Mutating a nanobody against an Alkalibacterium YdhG-like protein

The target is a YdhG-like domain-containing protein from Alkalibacterium.

Target sequence: MDTFDEYLKAIDDEEMRQKISDIYQHVEKEFPDLGKRIAWSQPMYTDHDTFIIAFSAARNHISVAPEKAALRKFKEEIEGAEYELLKETFKIKRKQPVNYDLLDEMIRYNIEDKKDCTTFWRK

Starting nanobody, numbered sequentially rather than by an antibody scheme: QVQLVESGGGLVQAGDSLRLSCAASGRDDDIFAMGWFRQAPGKERERVASIGENVRIIDYADSVKGRFTISRDNAKRTLYLQMNTLKPEDTAVYYCAAFTWPFRIYWGQGTQVTVSS

All structures and outcomes here are computed predictions, and none has been tested by experiment.

1. What happens to binding of the target when the binder carries F103G? Prediction: binding probably improves greatly. Phe103, in the binder's CDR3, lies against the target's Trp40 and Trp121, whereas glycine only grazes Trp121. Binder Pro102 loses contact with target Glu88, and binder Asn54 gains a backbone-to-backbone hydrogen bond with target Ala57. Removing the ring may let the binder settle more comfortably against the two tryptophans. This mutant becomes the incumbent, the best design so far.

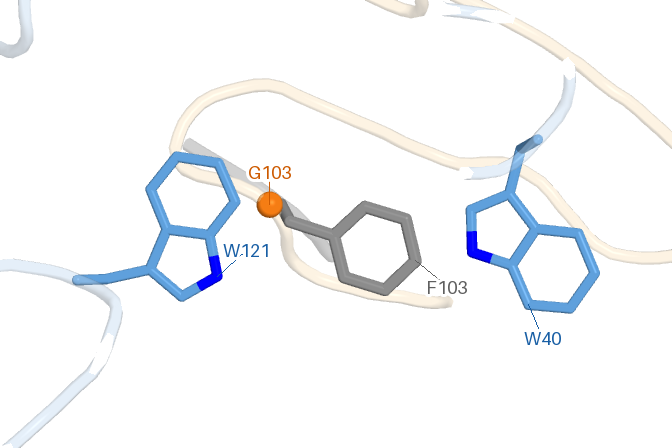
Close-up of F103G with target Trp40 and Trp121, showing the old side chain in gray, the new one in orange and the target's residues in blue. Dashes in these pictures mark polar contacts in a single prediction; the text counts only contacts that most of the models share.

2. What is the impact of F99A on the binding strength of the incumbent? Prediction: binding strength increases. Both phenylalanine and alanine at this CDR3 position touch target Trp40. With the smaller residue, binder Ala33 also reaches Trp40, although the hydrogen bond from binder Asn54 to target Ala57 is lost. A methyl group seems to leave more room for the target's large ring while preserving a nonpolar contact. F99A is carried forward.

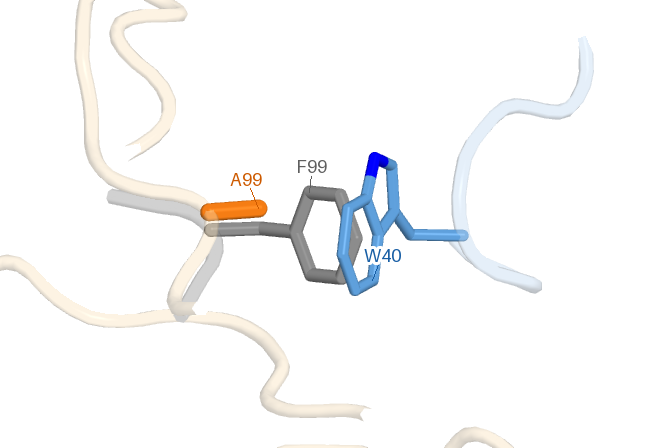
Close-up of F99A with target Trp40.

3. Does I105W weaken or strengthen binding to the target? Prediction: it weakens it sharply. Ile105 in CDR3 rests against target Trp40, and tryptophan does too, but the binder shifts its position. Binder Phe32 picks up target Ser56 and Ser63, and binder Trp101 picks up target Glu67, while binder Arg27 and Asp30 lose their packing against target Lys87 and Glu88, respectively. The larger side chain probably cannot fit without displacing the rest of the interface. Ile105 stays.

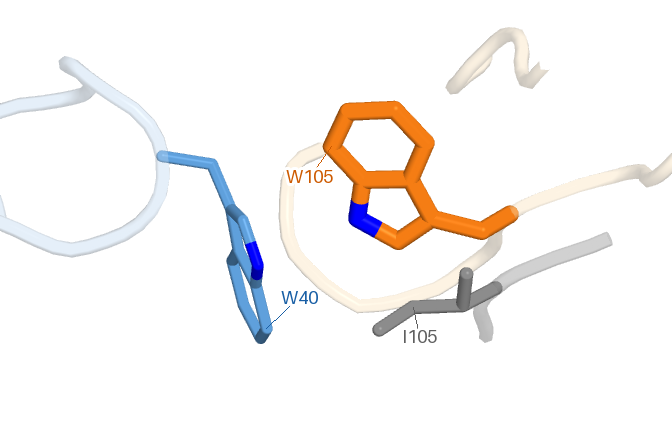
Close-up of I105W with target Trp40.

4. Would the D59W mutant outcompete the incumbent for the target? Prediction: no, plausibly it would lose. In the incumbent, Asp59 of CDR2 forms a hydrogen bond to the backbone of target Met1. Tryptophan gives up that bond and only brushes target Met1 and Ser41. The likely cost is the exchange of a small hydrogen-bond acceptor for a bulky ring that finds little to lie against. The mutation is dropped.

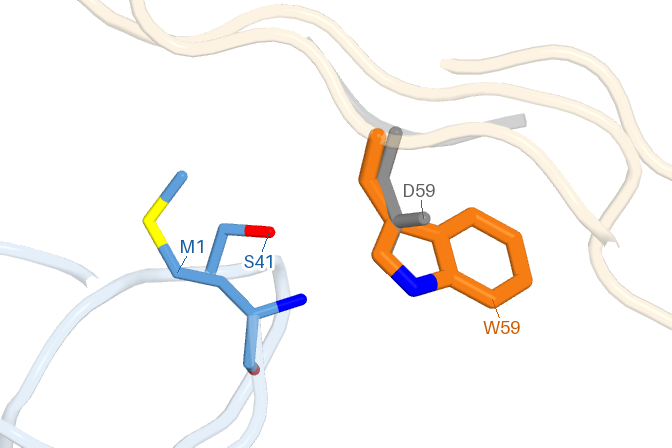
Close-up of D59W with target Met1 and Ser41.

5. What happens to binding when G103F restores the original CDR3 residue, now alongside Ala99? Prediction: binding probably deteriorates. Glycine hardly reaches target Trp121, while phenylalanine contacts target Trp40, Met44 and Trp121. Binder Ala97 gains contact with Trp40, and binder Pro102 moves from Trp121 to target Glu88. However, binder Phe32 loses Met44 and binder Arg27 loses target Lys87. The ring apparently makes its contacts at the expense of the surrounding fit, in agreement with the first mutant. Gly103 is retained.

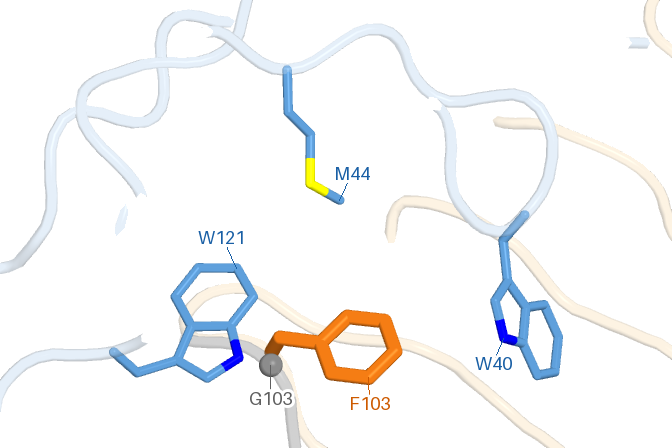
Close-up of G103F with target Trp40, Met44 and Trp121.

6. How does R27E affect the binding strength of this binder? Prediction: binding strength is essentially unaffected. Arg27 in CDR1 lies against target Lys87, placing positive charges close together, and glutamate turns that pairing into a salt bridge. This looks favorable on paper, but charge pairs between flexible side chains often contribute little when water can screen them, which may be the case here. The incumbent keeps Arg27.

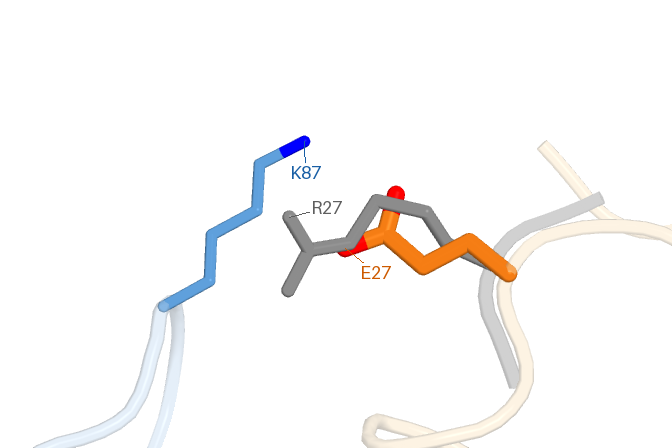
Close-up of R27E with target Lys87.

7. Does P102D weaken or strengthen binding to the target? Prediction: it strengthens it. Pro102 in CDR3 sits against target Trp121. Aspartate gives up that contact and lies near target Glu88, another negative charge, so the contacts do not explain the gain. Replacing proline also changes which backbone shapes the loop can adopt, though any benefit from that is conjecture. This mutant becomes the incumbent.

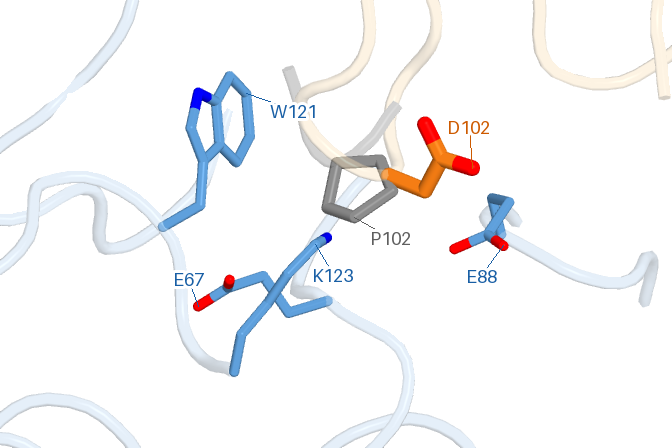
Close-up of P102D with target Glu67, Glu88, Trp121 and Lys123.

8. Would the G52N mutant outcompete the incumbent for the target? Prediction: plausibly not; they look evenly matched. Gly52 in CDR2 has no lasting contact with the target, while asparagine forms a hydrogen bond to the backbone of target Ser41. An amide must shed bound water to make such a bond, and that cost may cancel the benefit. Gly52 stays.

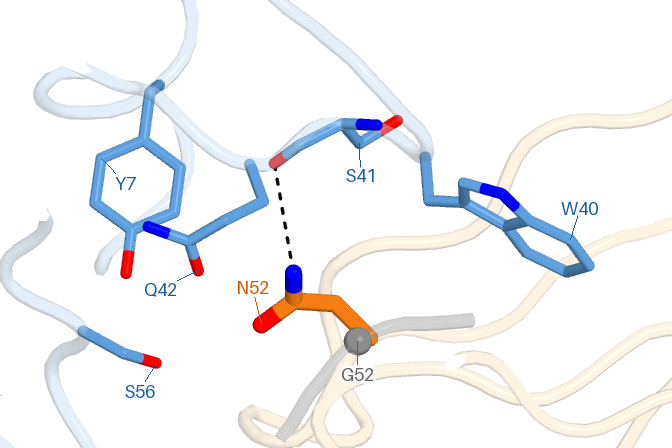
Close-up of G52N with target Tyr7, Trp40, Ser41, Gln42 and Ser56.

9. What happens to binding when the binder carries D29N, M34L and I58T together? Prediction: binding probably improves. In CDR1, Asp29 grazes target Leu86, Lys87 and Thr89, while asparagine grazes only Lys87. Position 34, also in CDR1, just brushes target Trp40 as either methionine or leucine. In CDR2, neither Ile58 nor Thr58 makes steady contact. Elsewhere, binder Asn54 regains its backbone hydrogen bond with target Ala57, and binder Glu53 loses a hydrogen bond to target His61. The gain may come indirectly from how the loops sit, and it cannot be assigned to any one mutation. All three are carried forward.

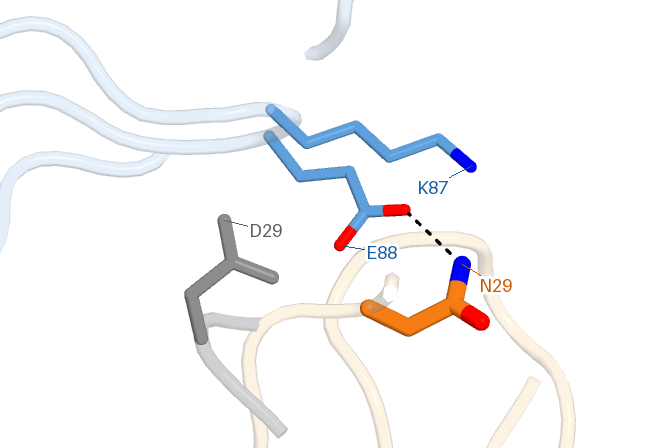
Close-up of D29N with target Lys87 and Glu88, with the old binder laid onto the new pose.

10. What is the impact of D102G on binding strength? Prediction: binding strength decreases greatly. Asp102 in CDR3 now rests against target Glu88 despite their like charges, whereas glycine makes only glancing contact with target Trp121. Binder Ser50 gains a hydrogen bond to target Ser41, but the bonds from binder Glu53 to target Ser63 and from binder Asn54 to target Ala57 both disappear. Since aspartate outperforms both proline and glycine, simply removing proline is unlikely to be its whole advantage. Its side chain may help hold the loop in a useful position. Asp102 is retained.

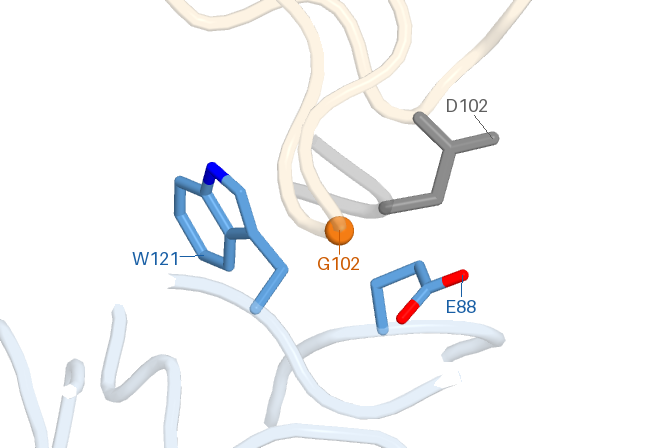
Close-up of D102G with target Glu88 and Trp121.

11. Does E53L weaken or strengthen binding to the target? Prediction: it weakens it. Glu53 in CDR2 forms hydrogen bonds with Ser56 and Ser63 on the target's strands, while leucine finds no steady partner. The neighboring binder residues rearrange: Asn54 trades its bond with target Ala57 for contact with target Ala58, Val55 meets target Tyr7 and Ala10, and Arg56 loses its packing and salt bridge with target Asp12. The glutamate seems to anchor CDR2 through serine hydroxyls that a nonpolar side chain cannot engage. Glu53 stays.

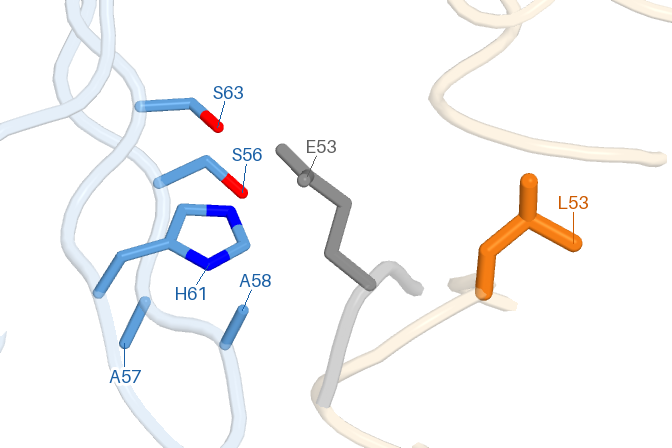
Close-up of E53L with target Ser56, Ala57, Ala58, His61 and Ser63.

12. Would the R56Q mutant outcompete the incumbent for the target? Prediction: plausibly not; the two look about equal. Arg56 in the binder's CDR2 lies against target Asp12 and forms a salt bridge with it. Glutamine keeps the packing but has no charge to pair. The salt bridge therefore appears to add little, perhaps because water competes for both partners. The incumbent is unchanged.

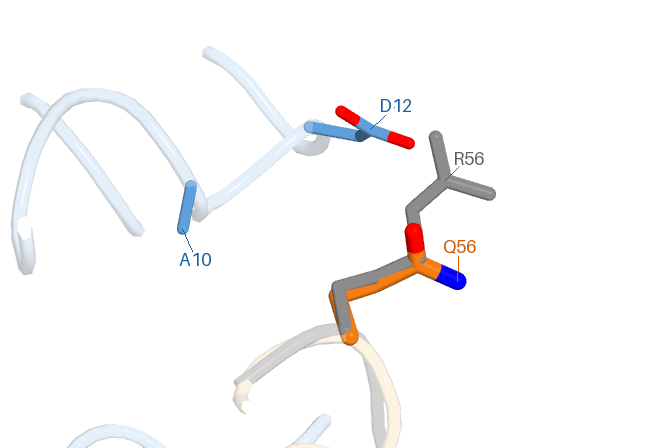
Close-up of R56Q with target Ala10 and Asp12.

13. What happens to binding when the binder carries E53R? Prediction: binding probably deteriorates. Arginine loses the hydrogen bonds that Glu53 makes to target Ser56 and Ser63 and forms no lasting contact of its own. CDR2 rearranges as it does with leucine: binder Asn54 moves from target Ala57 to Ala58, binder Val55 meets target Tyr7 and Ala10, and binder Arg56 leaves target Asp12. Polarity alone is evidently not enough, and the site seems to suit glutamate's length and its ability to accept hydrogen bonds. The mutation is dropped.

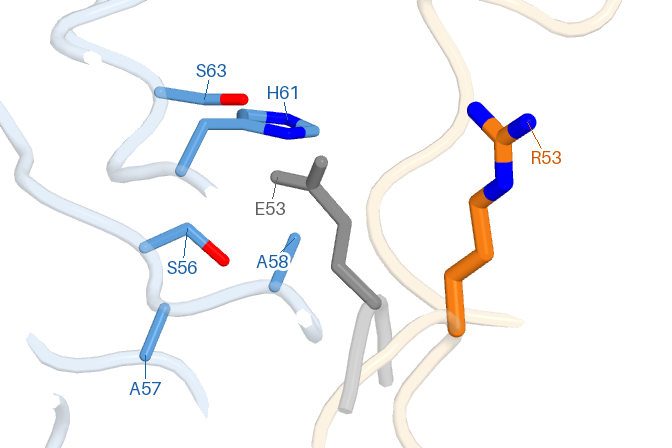
Close-up of E53R with target Ser56, Ala57, Ala58, His61 and Ser63.

14. How do S50F, R56F and W101H together affect binding strength? Prediction: binding strength falls steeply. In CDR2, Ser50 only brushes target Trp40 and Ser41, while Phe50 lies against Trp40. Phe56 keeps arginine's packing against target Asp12 but not its salt bridge. In CDR3, Trp101 nestles among target Gln42, Met44, Phe51, Ala54, Ala65, Thr89 and Trp121, of which histidine retains only Ala65 and Thr89. Elsewhere, binder Asp59 gains a hydrogen bond to target Ser41 and binder Ala97 meets Trp40, while binder Asn54 loses its bond with target Ala57 and binder Ile57 leaves target Met1. A smaller, more polar ring underfilling the largely nonpolar site around position 101 is a plausible cause, but no mutant isolates that change. None of the three is kept.

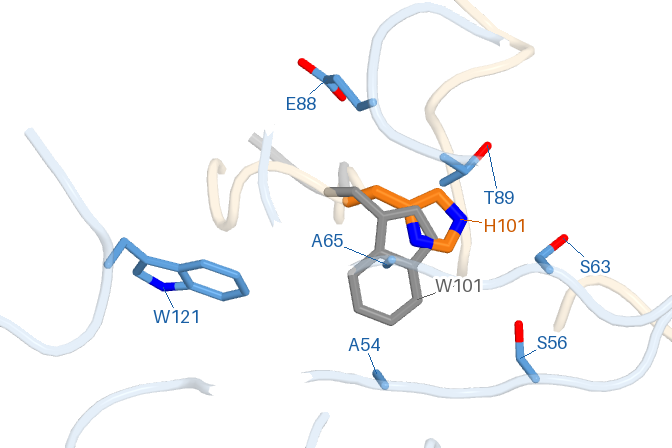
Close-up of W101H with target Ala54, Ser56, Ser63, Ala65, Glu88, Thr89 and Trp121.

15. Does R56K weaken or strengthen binding to the target? Prediction: neither; it holds about steady. Lysine at this CDR2 position still lies against target Asp12, but loses arginine's salt bridge despite keeping the positive charge. Binder Asp30 gains a hydrogen bond to the backbone of target Lys87. As with glutamine, the result suggests that the salt bridge is dispensable. Arg56 stays.

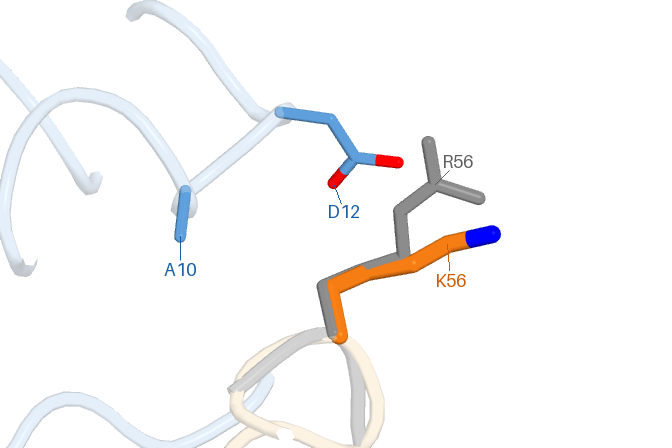
Close-up of R56K with target Ala10 and Asp12.

16. Would the I105G mutant outcompete the incumbent for the target? Prediction: no, plausibly it would lose. Ile105 in CDR3 presses against target Trp40, and glycine leaves no steady contact in its place. With tryptophan also predicted to bind more weakly, the position seems to need a medium-sized nonpolar side chain that reaches Trp40 without crowding it. Ile105 is retained.

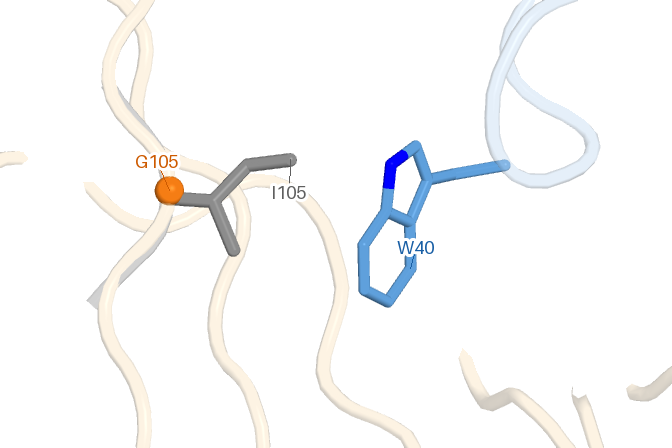
Close-up of I105G with target Trp40.

The best design overall is the incumbent from mutant 9, carrying D29N, M34L, I58T, F99A, P102D and F103G. It is predicted to bind far better than the starting nanobody, and its interface is modelled with confidence.

Final sequence: QVQLVESGGGLVQAGDSLRLSCAASGRDNDIFALGWFRQAPGKERERVASIGENVRITDYADSVKGRFTISRDNAKRTLYLQMNTLKPEDTAVYYCAAATWDGRIYWGQGTQVTVSS

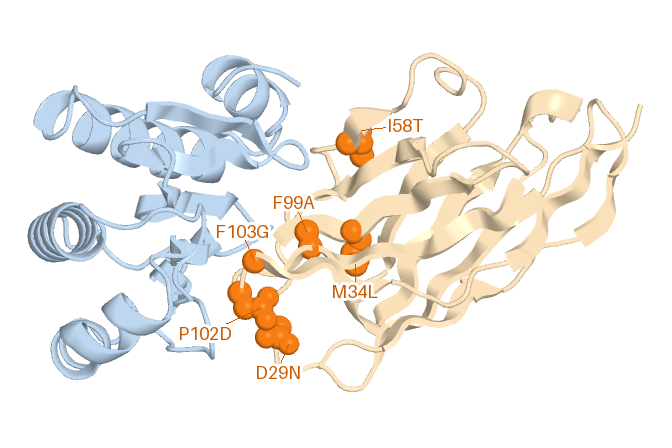
The whole final complex, with the target in pale blue, the binder in pale orange and the side chains that differ from the start as orange spheres.

For this target, the predictions favor a closely fitted nonpolar interface with a polar anchor beside it. Binder Trp101 supplies a large aromatic ring to the site lined by target Met44, Phe51, Ala54, Ala65 and Trp121, although its contribution is never tested alone. Target Trp40 is surrounded by binder Phe32, Ala33, Phe37, Ala99 and Ile105. Size matters in this region, with alanine favored at binder position 99, glycine at 103 and isoleucine at 105.

In CDR2, the predictions favor Glu53 for its hydrogen bonds to target Ser56 and Ser63. It is accompanied by the backbone bond from binder Asn54 to target Ala57 and by binder Ile57 lying against target Met1, Tyr7 and Ala10. Aspartate is preferred to tryptophan at binder position 59, and to proline or glycine at 102, despite the nearby target Glu88. Salt bridges from binder positions 27 and 56 bring little predicted benefit. The changes to avoid are aromatic bulk at binder positions 99, 103 and 105, glycine at 102 or 105, and leucine or arginine in place of Glu53.